The target is a MoaD/ThiS family protein from Chloroflexota: MKLRVEFLGLSRRLAQTKESLVEVGDRATLRSVIRHLAVQYPALVGLVIVPETFDLVSSYMINIDGRRAVTDLDQPAQDGQRLILMFVEAGG

The starting antibody Fv, with its heavy and light chains each numbered sequentially, is: VH: QVQLVQSGAEVKKPGASVKVSCKASGYTFTNYIIHWVRQAPGQGLEWVGWIGPEYGNTFYAQKFRGRVTMTRDTSISTAYMELSRLRSDDTAVYYCARQLKKPGSSYMAIDPWGRGTLVTVSS VL: QAVLTQPPSVSGAPGQRVTISCTGSSSDSDAYYPVHWYQQLPGTAPKLLIYENNKRPSGVPDRFSGSKSGTSASLAITGLQAEDEADYYCQSVDIETVVVVFGGGTQLTVL

A model of the two together, with the target as the first chain:
Amino acid sequence: MKLRVEFLGLSRRLAQTKESLVEVGDRATLRSVIRHLAVQYPALVGLVIVPETFDLVSSYMINIDGRRAVTDLDQPAQDGQRLILMFVEAGG
Amino acid sequence: QVQLVQSGAEVKKPGASVKVSCKASGYTFTNYIIHWVRQAPGQGLEWVGWIGPEYGNTFYAQKFRGRVTMTRDTSISTAYMELSRLRSDDTAVYYCARQLKKPGSSYMAIDPWGRGTLVTVSS
Amino acid sequence: QAVLTQPPSVSGAPGQRVTISCTGSSSDSDAYYPVHWYQQLPGTAPKLLIYENNKRPSGVPDRFSGSKSGTSASLAITGLQAEDEADYYCQSVDIETVVVVFGGGTQLTVL
């Protein structure tokens, strides 16, 4: 399946792009998408992505389609989702 | 045209530290991850870790966490790897090498490589 | 952590075709692990030979090719030449830990 990841704030500078197309297996979770980003954009590791758990650091979150904040990275990813990697207000 | 020039060979005693340098030229230093890879005599390649030169963020192989420190000086386009509490099995050639492409491609393919720095640890 | 297994040695005569395998320890078919290959001539640093399974950097002859099927990757060298005598390493990234992993290396002898 294919997803679109949009990078905001520091993650955009670290990734050196505003967005990425990510291809993952049909049974992948959102955490699997985060692991794939860590491979493609290793500069995110330690600054946005927690290296051992592949959670996001407390100052970052994922929003789906601009409409839904993600609270569980172990949920299935869905084909064609737009994931927005963004700062959390005062969370960080 | 892209070059990675490493510091010269070193001989150290067990318990000492070593700091290897890697001066980059021919490209924008802050745009590319620098990897460190070692090779003991007659052995295979072993990844040590990488440094993101713009922000100085690092990621180390578990085996080296707590003994390795990677740094850089962007004003002279130079990356460093320091390995502490040396032991005889740290004897190896230490390579710095650039990630092939900017983030978003190549999946951590590595090119070009420095010529290597031999570090010998003996009592 | 993933382990990349290569045969310790392979051999071939000039003009022949040889292949070098690189097999991951994971059987997960959902893994997207581009494999890269390096040539190390005696006394020199490794040189990138193939990246992202089957792509050749500029300057690498087309008699070097790569492929990947499932958890197994292969480097093929056709028209074998004496200067191809070297060590060859596969490399990928562990999907779970994001650690860079090298295979154990394969010594190619040209007979």

All structures and effects described here are computed predictions, and none has been confirmed by experiment.

Light T97Y, in CDR-L3, is predicted to strengthen binding relative to the starting design. Threonine and tyrosine both only graze target F54, so their own contacts do not explain the gain. Elsewhere, light I95 meets target R35 and heavy N57 gains a hydrogen bond to the backbone of target P42, while heavy-chain contacts with target R13, V45 and L47 thin out. This mutant becomes the best design so far.

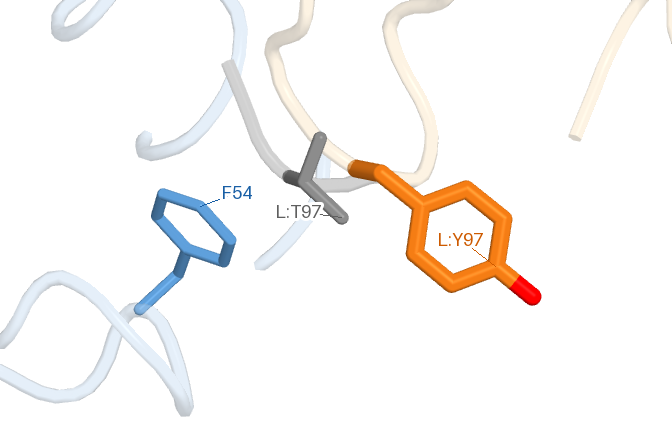
Light T97Y beside target F54, with the old side chain in gray, the new one in orange and the target in blue. The close-ups each come from a single predicted structure, whose polar contacts are dashed; the description keeps to bonds found in a majority of the models.

With light I95N, in the same loop, predicted binding is greatly reduced. Isoleucine lies against the helical target residues R35 and H36, whereas asparagine offers only a hydrogen bond from its backbone to target R35. A smaller, polar side chain probably covers this stretch of helix less well than a branched hydrocarbon. Isoleucine stays.

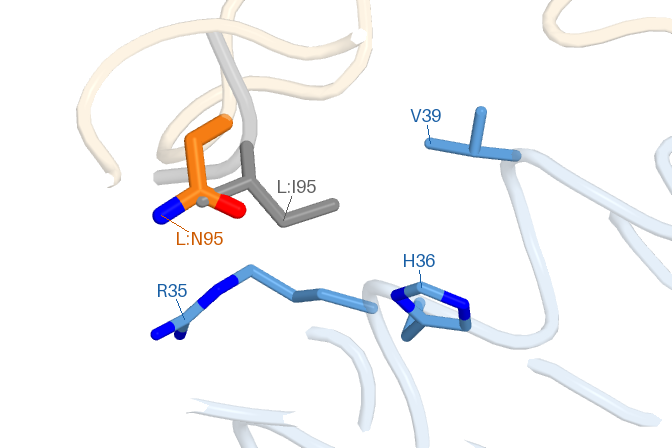
Light I95N with target R35, H36 and V39.

Next door, light E96D leaves predicted binding about the same. The glutamate hydrogen-bonds to target R35 through its backbone, while the aspartate only brushes that residue. Both keep a negative charge near the arginine, which may be why shortening the side chain matters so little. The mutation is not carried forward.

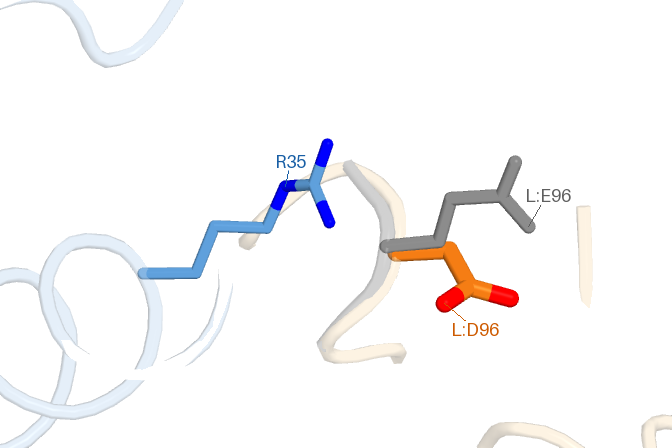
Light E96D next to target R35.

Heavy Y107K, in CDR-H3, also makes no appreciable difference to predicted binding. In the best design so far, the tyrosine rests on target Q40 alone, and lysine keeps a glancing contact with it. With the ring so lightly engaged in this pose, there seems to be little to lose. Tyrosine is retained.

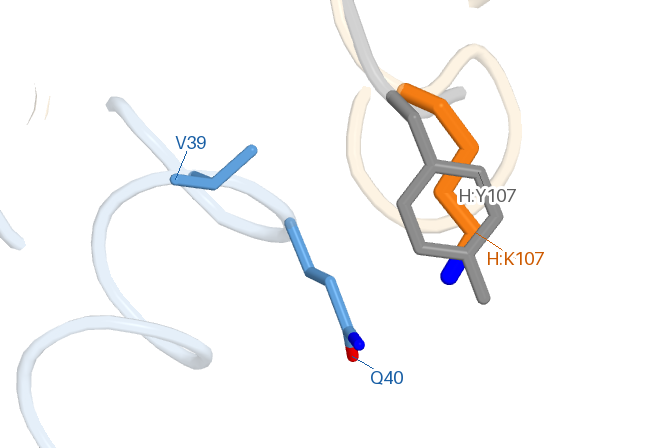
Heavy Y107K with target V39 and Q40.

Predicted binding is improved by heavy G104P, also in CDR-H3. Glycine makes a backbone-to-backbone hydrogen bond with target Q40. Proline, which has no amide hydrogen to donate, instead sets its ring against target Q40 and Y41, and may also stiffen the loop in a useful shape. Further off, heavy N31 engages target Q16, and heavy E54 and Y55 form polar contacts with target R13, though light Y33 and I95 lose touch with target H36 and R35. The proline joins light Y97 in the best design so far.

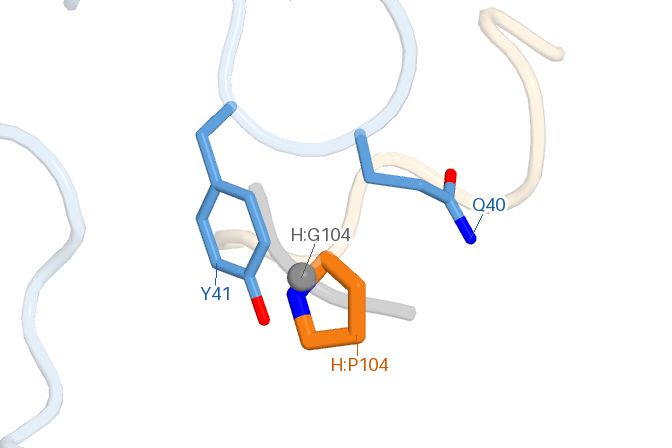
Heavy G104P alongside target Q40 and Y41.

In CDR-H1, heavy N31D leaves predicted binding essentially unchanged. Asparagine leans on target Q16 and hydrogen-bonds to it through the backbone, while aspartate has no lasting contact with the target. Light I95 regains target R35, so either the changes offset each other or the lost contact is worth little. Asparagine remains.

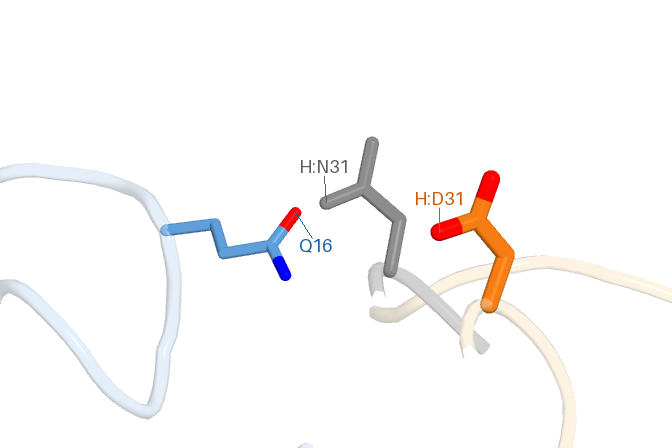
Heavy N31D near target Q16.

Heavy E54K reverses a charge in CDR-H2, and predicted binding holds roughly steady. The glutamate's salt bridge to target R13 disappears, and lysine only skims target Q16. Neighboring residues adjust, with heavy Y55 reaching target A43 and heavy F59 reaching target F54. Surface salt bridges often yield little net benefit because both partners are well solvated when apart, and that may apply here. The mutant is set aside.

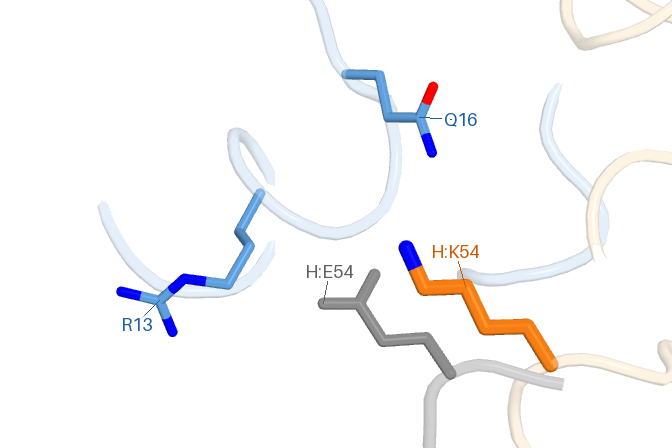
Heavy E54K with target R13 and Q16.

An aromatic residue at the same position, heavy E54Y, likewise has little effect on predicted binding. Tyrosine gives up the salt bridge to target R13 and finds no stable partner, while the light chain picks up contacts with target R35 and H36. Together with the lysine mutant, this suggests that the salt bridge is dispensable. Neither replacement offers an advantage, so glutamate stays.

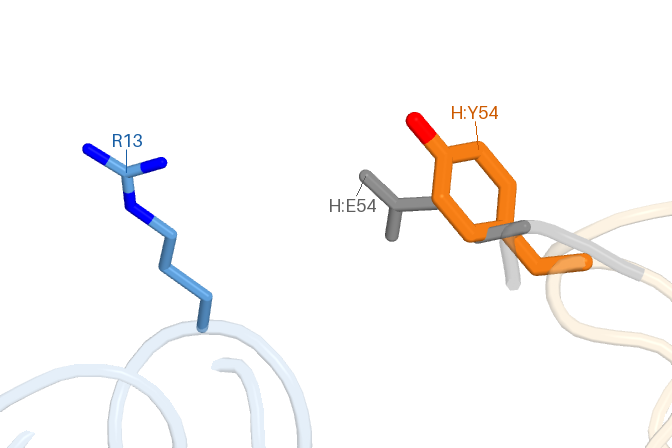
Heavy E54Y beside target R13.

Light V93K, in CDR-L3, is predicted to weaken binding severely. Valine makes a nonpolar contact with target V39, a helical residue at the heart of the site. The mutant cannot be placed reliably on the target, so its contacts are unknown. A plausible reading is that a long, charged side chain cannot be buried where a compact hydrophobic one fits. Valine is kept.

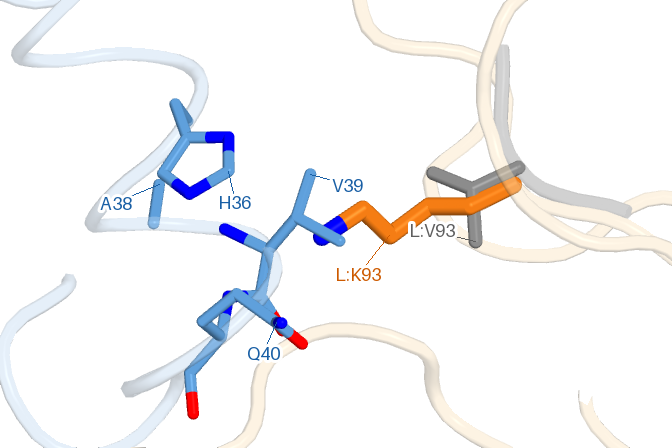
Light V93K, with the mutant laid onto the earlier design's pose, near target H36, A38, V39 and Q40.

Back in CDR-H3, heavy Y107L reduces predicted binding. With heavy P104 in place, the tyrosine spreads across target H36, V39 and Q40, and its backbone hydrogen-bonds to that glutamine. Leucine scarcely reaches target Q40, and heavy P104 and S105 lose contacts with it too. Lysine was tolerated here when the tyrosine was less engaged, so the ring may matter more in the present loop, although the two mutants differ in both side chain and background. Tyrosine again stays.

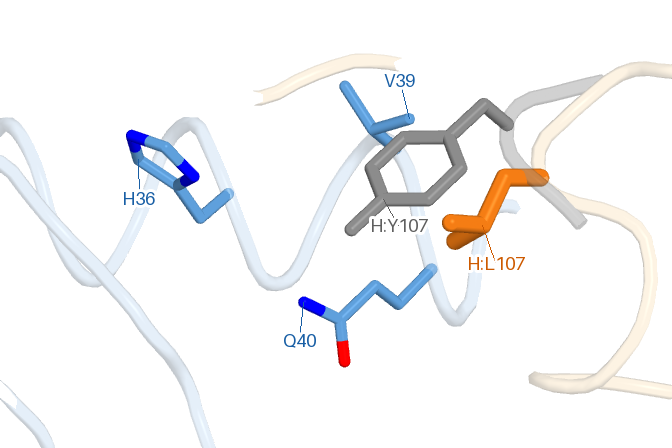
Heavy Y107L with target H36, V39 and Q40.

Predicted binding is reduced by heavy N57I, in CDR-H2. Asparagine hydrogen-bonds to the backbone of target A43 and V45 and lies against target L47. Isoleucine has no polar side-chain group and manages only a faint contact with target V45, so it appears to give nothing in exchange. Heavy N31 and P103 also let go of target Q16. The mutation is dropped.

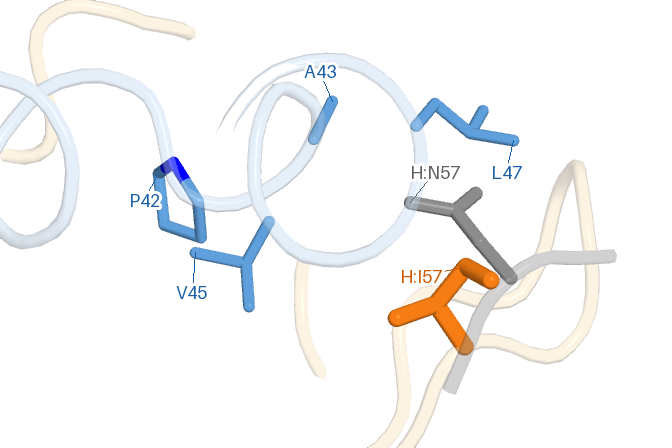
Heavy N57I among target P42, A43, V45 and L47.

Heavy Y55P, in the same loop, is predicted to weaken binding. Tyrosine covers target L10, R13, L14 and L47 and hydrogen-bonds to the arginine, a good use of a broad ring with a polar tip. Proline reaches only target L14 and L47, and the neighboring salt bridge from heavy E54 is lost. Poorer coverage of the leucine patch is a likely cause, perhaps compounded by a constrained backbone. The design keeps its tyrosine.

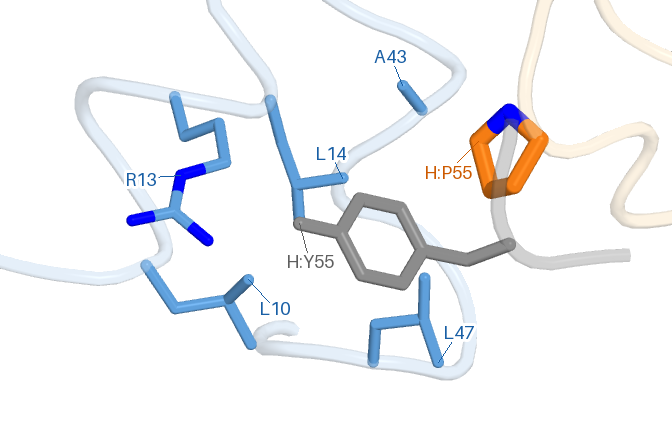
Heavy Y55P with target L10, R13, L14, A43 and L47.

For heavy S105D, in CDR-H3, predicted binding is about level with the best design so far. Serine nestles against target Q40, hydrogen-bonding to it and to the backbone of target V39. Aspartate preserves only the backbone-to-backbone bond with target Q40. That may be enough to hold the loop, helped by new CDR-H2 contacts with target P42, A43 and F54, although polar contacts with target R13 and Q16 lapse. Serine is retained.

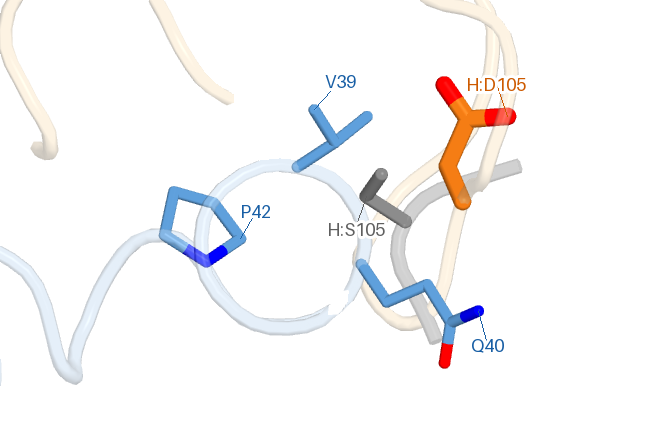
Heavy S105D near target V39, Q40 and P42.

Heavy P103Y, nearby in the loop, produces no clear change in predicted binding. Proline touches target A15, Q16 and Y41. Tyrosine leaves the first of these and extends to target P42 and A43, while polar contacts with target R13 and Q16 are lost elsewhere. The larger ring seems to redistribute the interface without a net gain, and it is not adopted.

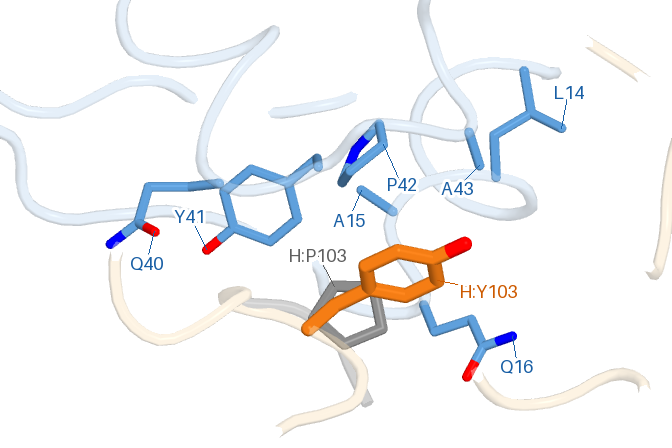
Heavy P103Y with target A15, Q16, Y41, P42 and A43.

With heavy S105Y, predicted binding is reduced. Tyrosine makes no sustained target contact, so all of the serine's hydrogen bonds to target V39 and Q40 go, and heavy P104 and S106 lose their hold on that glutamine as well. Since aspartate keeps the backbone bond and is tolerated, the ring is probably too bulky to let the loop sit close to the helix. Serine stays.

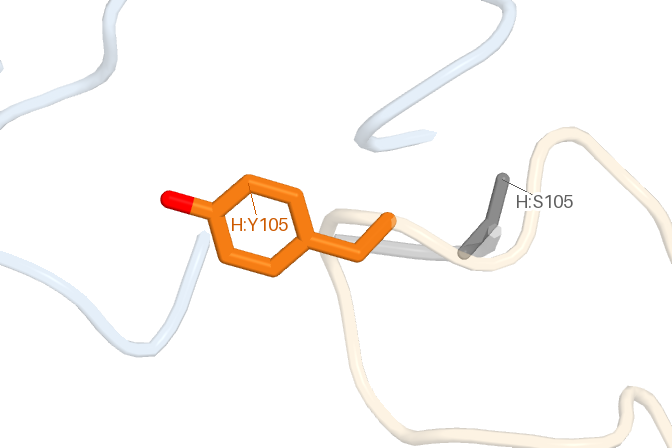
Heavy S105Y, with the old binder laid onto the new pose and no target residue close enough to be drawn.

Heavy N57M, in CDR-H2, leaves predicted binding much as it was. Methionine forfeits the asparagine's hydrogen bonds to the backbone of target A43 and V45 but lies along target G46 and L47. Its flexible, unbranched chain may recover through packing what the stiffer, branched isoleucine cannot. The best design so far keeps asparagine.

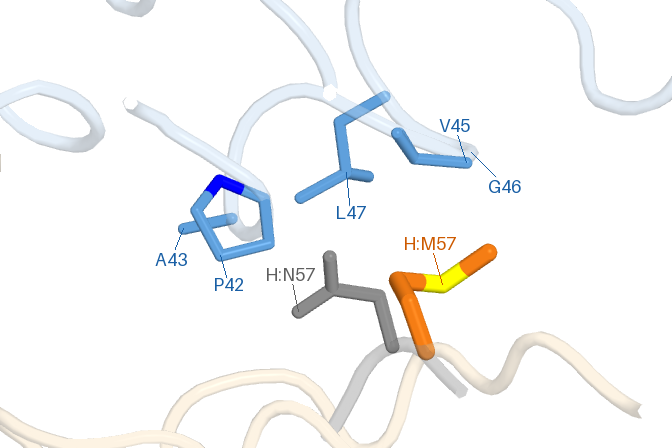
Heavy N57M beside target P42, A43, V45, G46 and L47.

Heavy G52A, also in CDR-H2, is predicted to strengthen binding. Glycine has no persistent contact with the target, whereas alanine's methyl group settles against target A43. No other contact is lost, and heavy S105 gains a backbone hydrogen bond to target Q40. The methyl probably fills a small gap without displacing its neighbors. This mutant is now the best design so far.

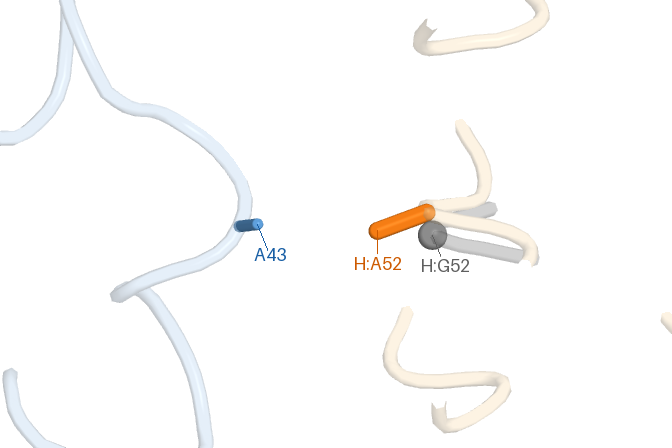
Heavy G52A next to target A43.

In CDR-H3, heavy P103G leaves predicted binding roughly unchanged. Proline's contacts with target A15, Q16 and Y41 give way to slight ones between glycine and target A15, Q40 and Y41. Heavy K102 moves onto target Q16, which may compensate. With both tyrosine and glycine tolerated, this position appears to place little demand on side-chain size. Proline is kept.

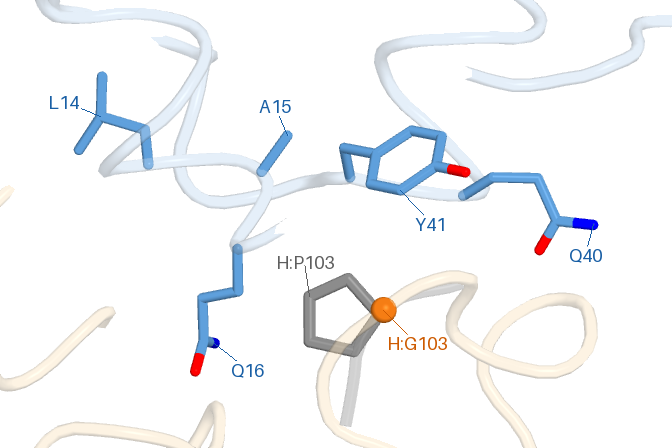
Heavy P103G with target L14, A15, Q16, Q40 and Y41.

The best design overall combines light T97Y, heavy G104P and heavy G52A. Its predicted binding is greatly improved over the start, and its interface is modelled with confidence. Its sequence is: VH: QVQLVQSGAEVKKPGASVKVSCKASGYTFTNYIIHWVRQAPGQGLEWVGWIAPEYGNTFYAQKFRGRVTMTRDTSISTAYMELSRLRSDDTAVYYCARQLKKPPSSYMAIDPWGRGTLVTVSS VL: QAVLTQPPSVSGAPGQRVTISCTGSSSDSDAYYPVHWYQQLPGTAPKLLIYENNKRPSGVPDRFSGSKSGTSASLAITGLQAEDEADYYCQSVDIEYVVVVFGGGTQLTVL

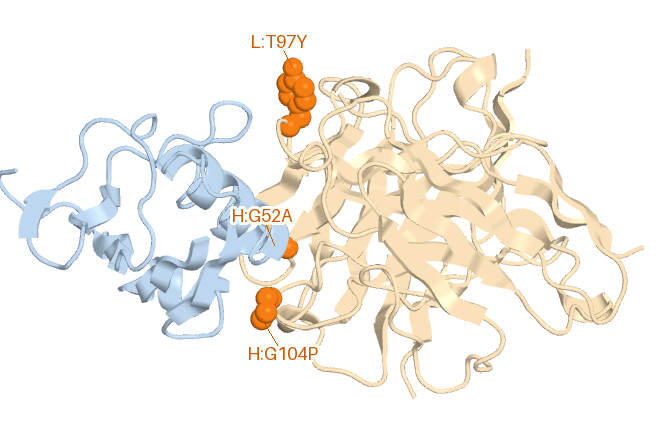
The whole final complex, with the target in pale blue, the binder in pale orange and the side chains that differ from the start as orange spheres.

Against this target, the predictions favor hydrophobic cover over target V39 and P42, supplied by heavy I33, W50 and M108 and light Y33, V93 and V98. Of these, only light 93 is probed, and there a compact valine is strongly preferred to lysine. In the same loop, isoleucine is strongly favored over asparagine at light 95, and tyrosine is preferred to threonine at light 97, although neither holds a steady target contact in the final model.

Around target Q40 and Y41, the predictions favor a close-fitting CDR-H3, with proline at heavy 104, a small residue that preserves backbone hydrogen bonding at heavy 105 and, alongside that proline, tyrosine at heavy 107. In CDR-H2 they favor alanine at heavy 52 against target A43, a broad aromatic side chain at heavy 55 over target L10, L14 and L47, and a residue at heavy 57 that can either hydrogen-bond to the target backbone or lie flexibly along it.

Heavy 31, 54 and 103 and light 96 tolerate the replacements tried, even at the cost of a hydrogen bond or salt bridge. The changes to avoid, on these predictions, are a long charged residue facing target V39, a small polar one at light 95, bulk at heavy 105, isoleucine at heavy 57, proline at heavy 55 and leucine at heavy 107.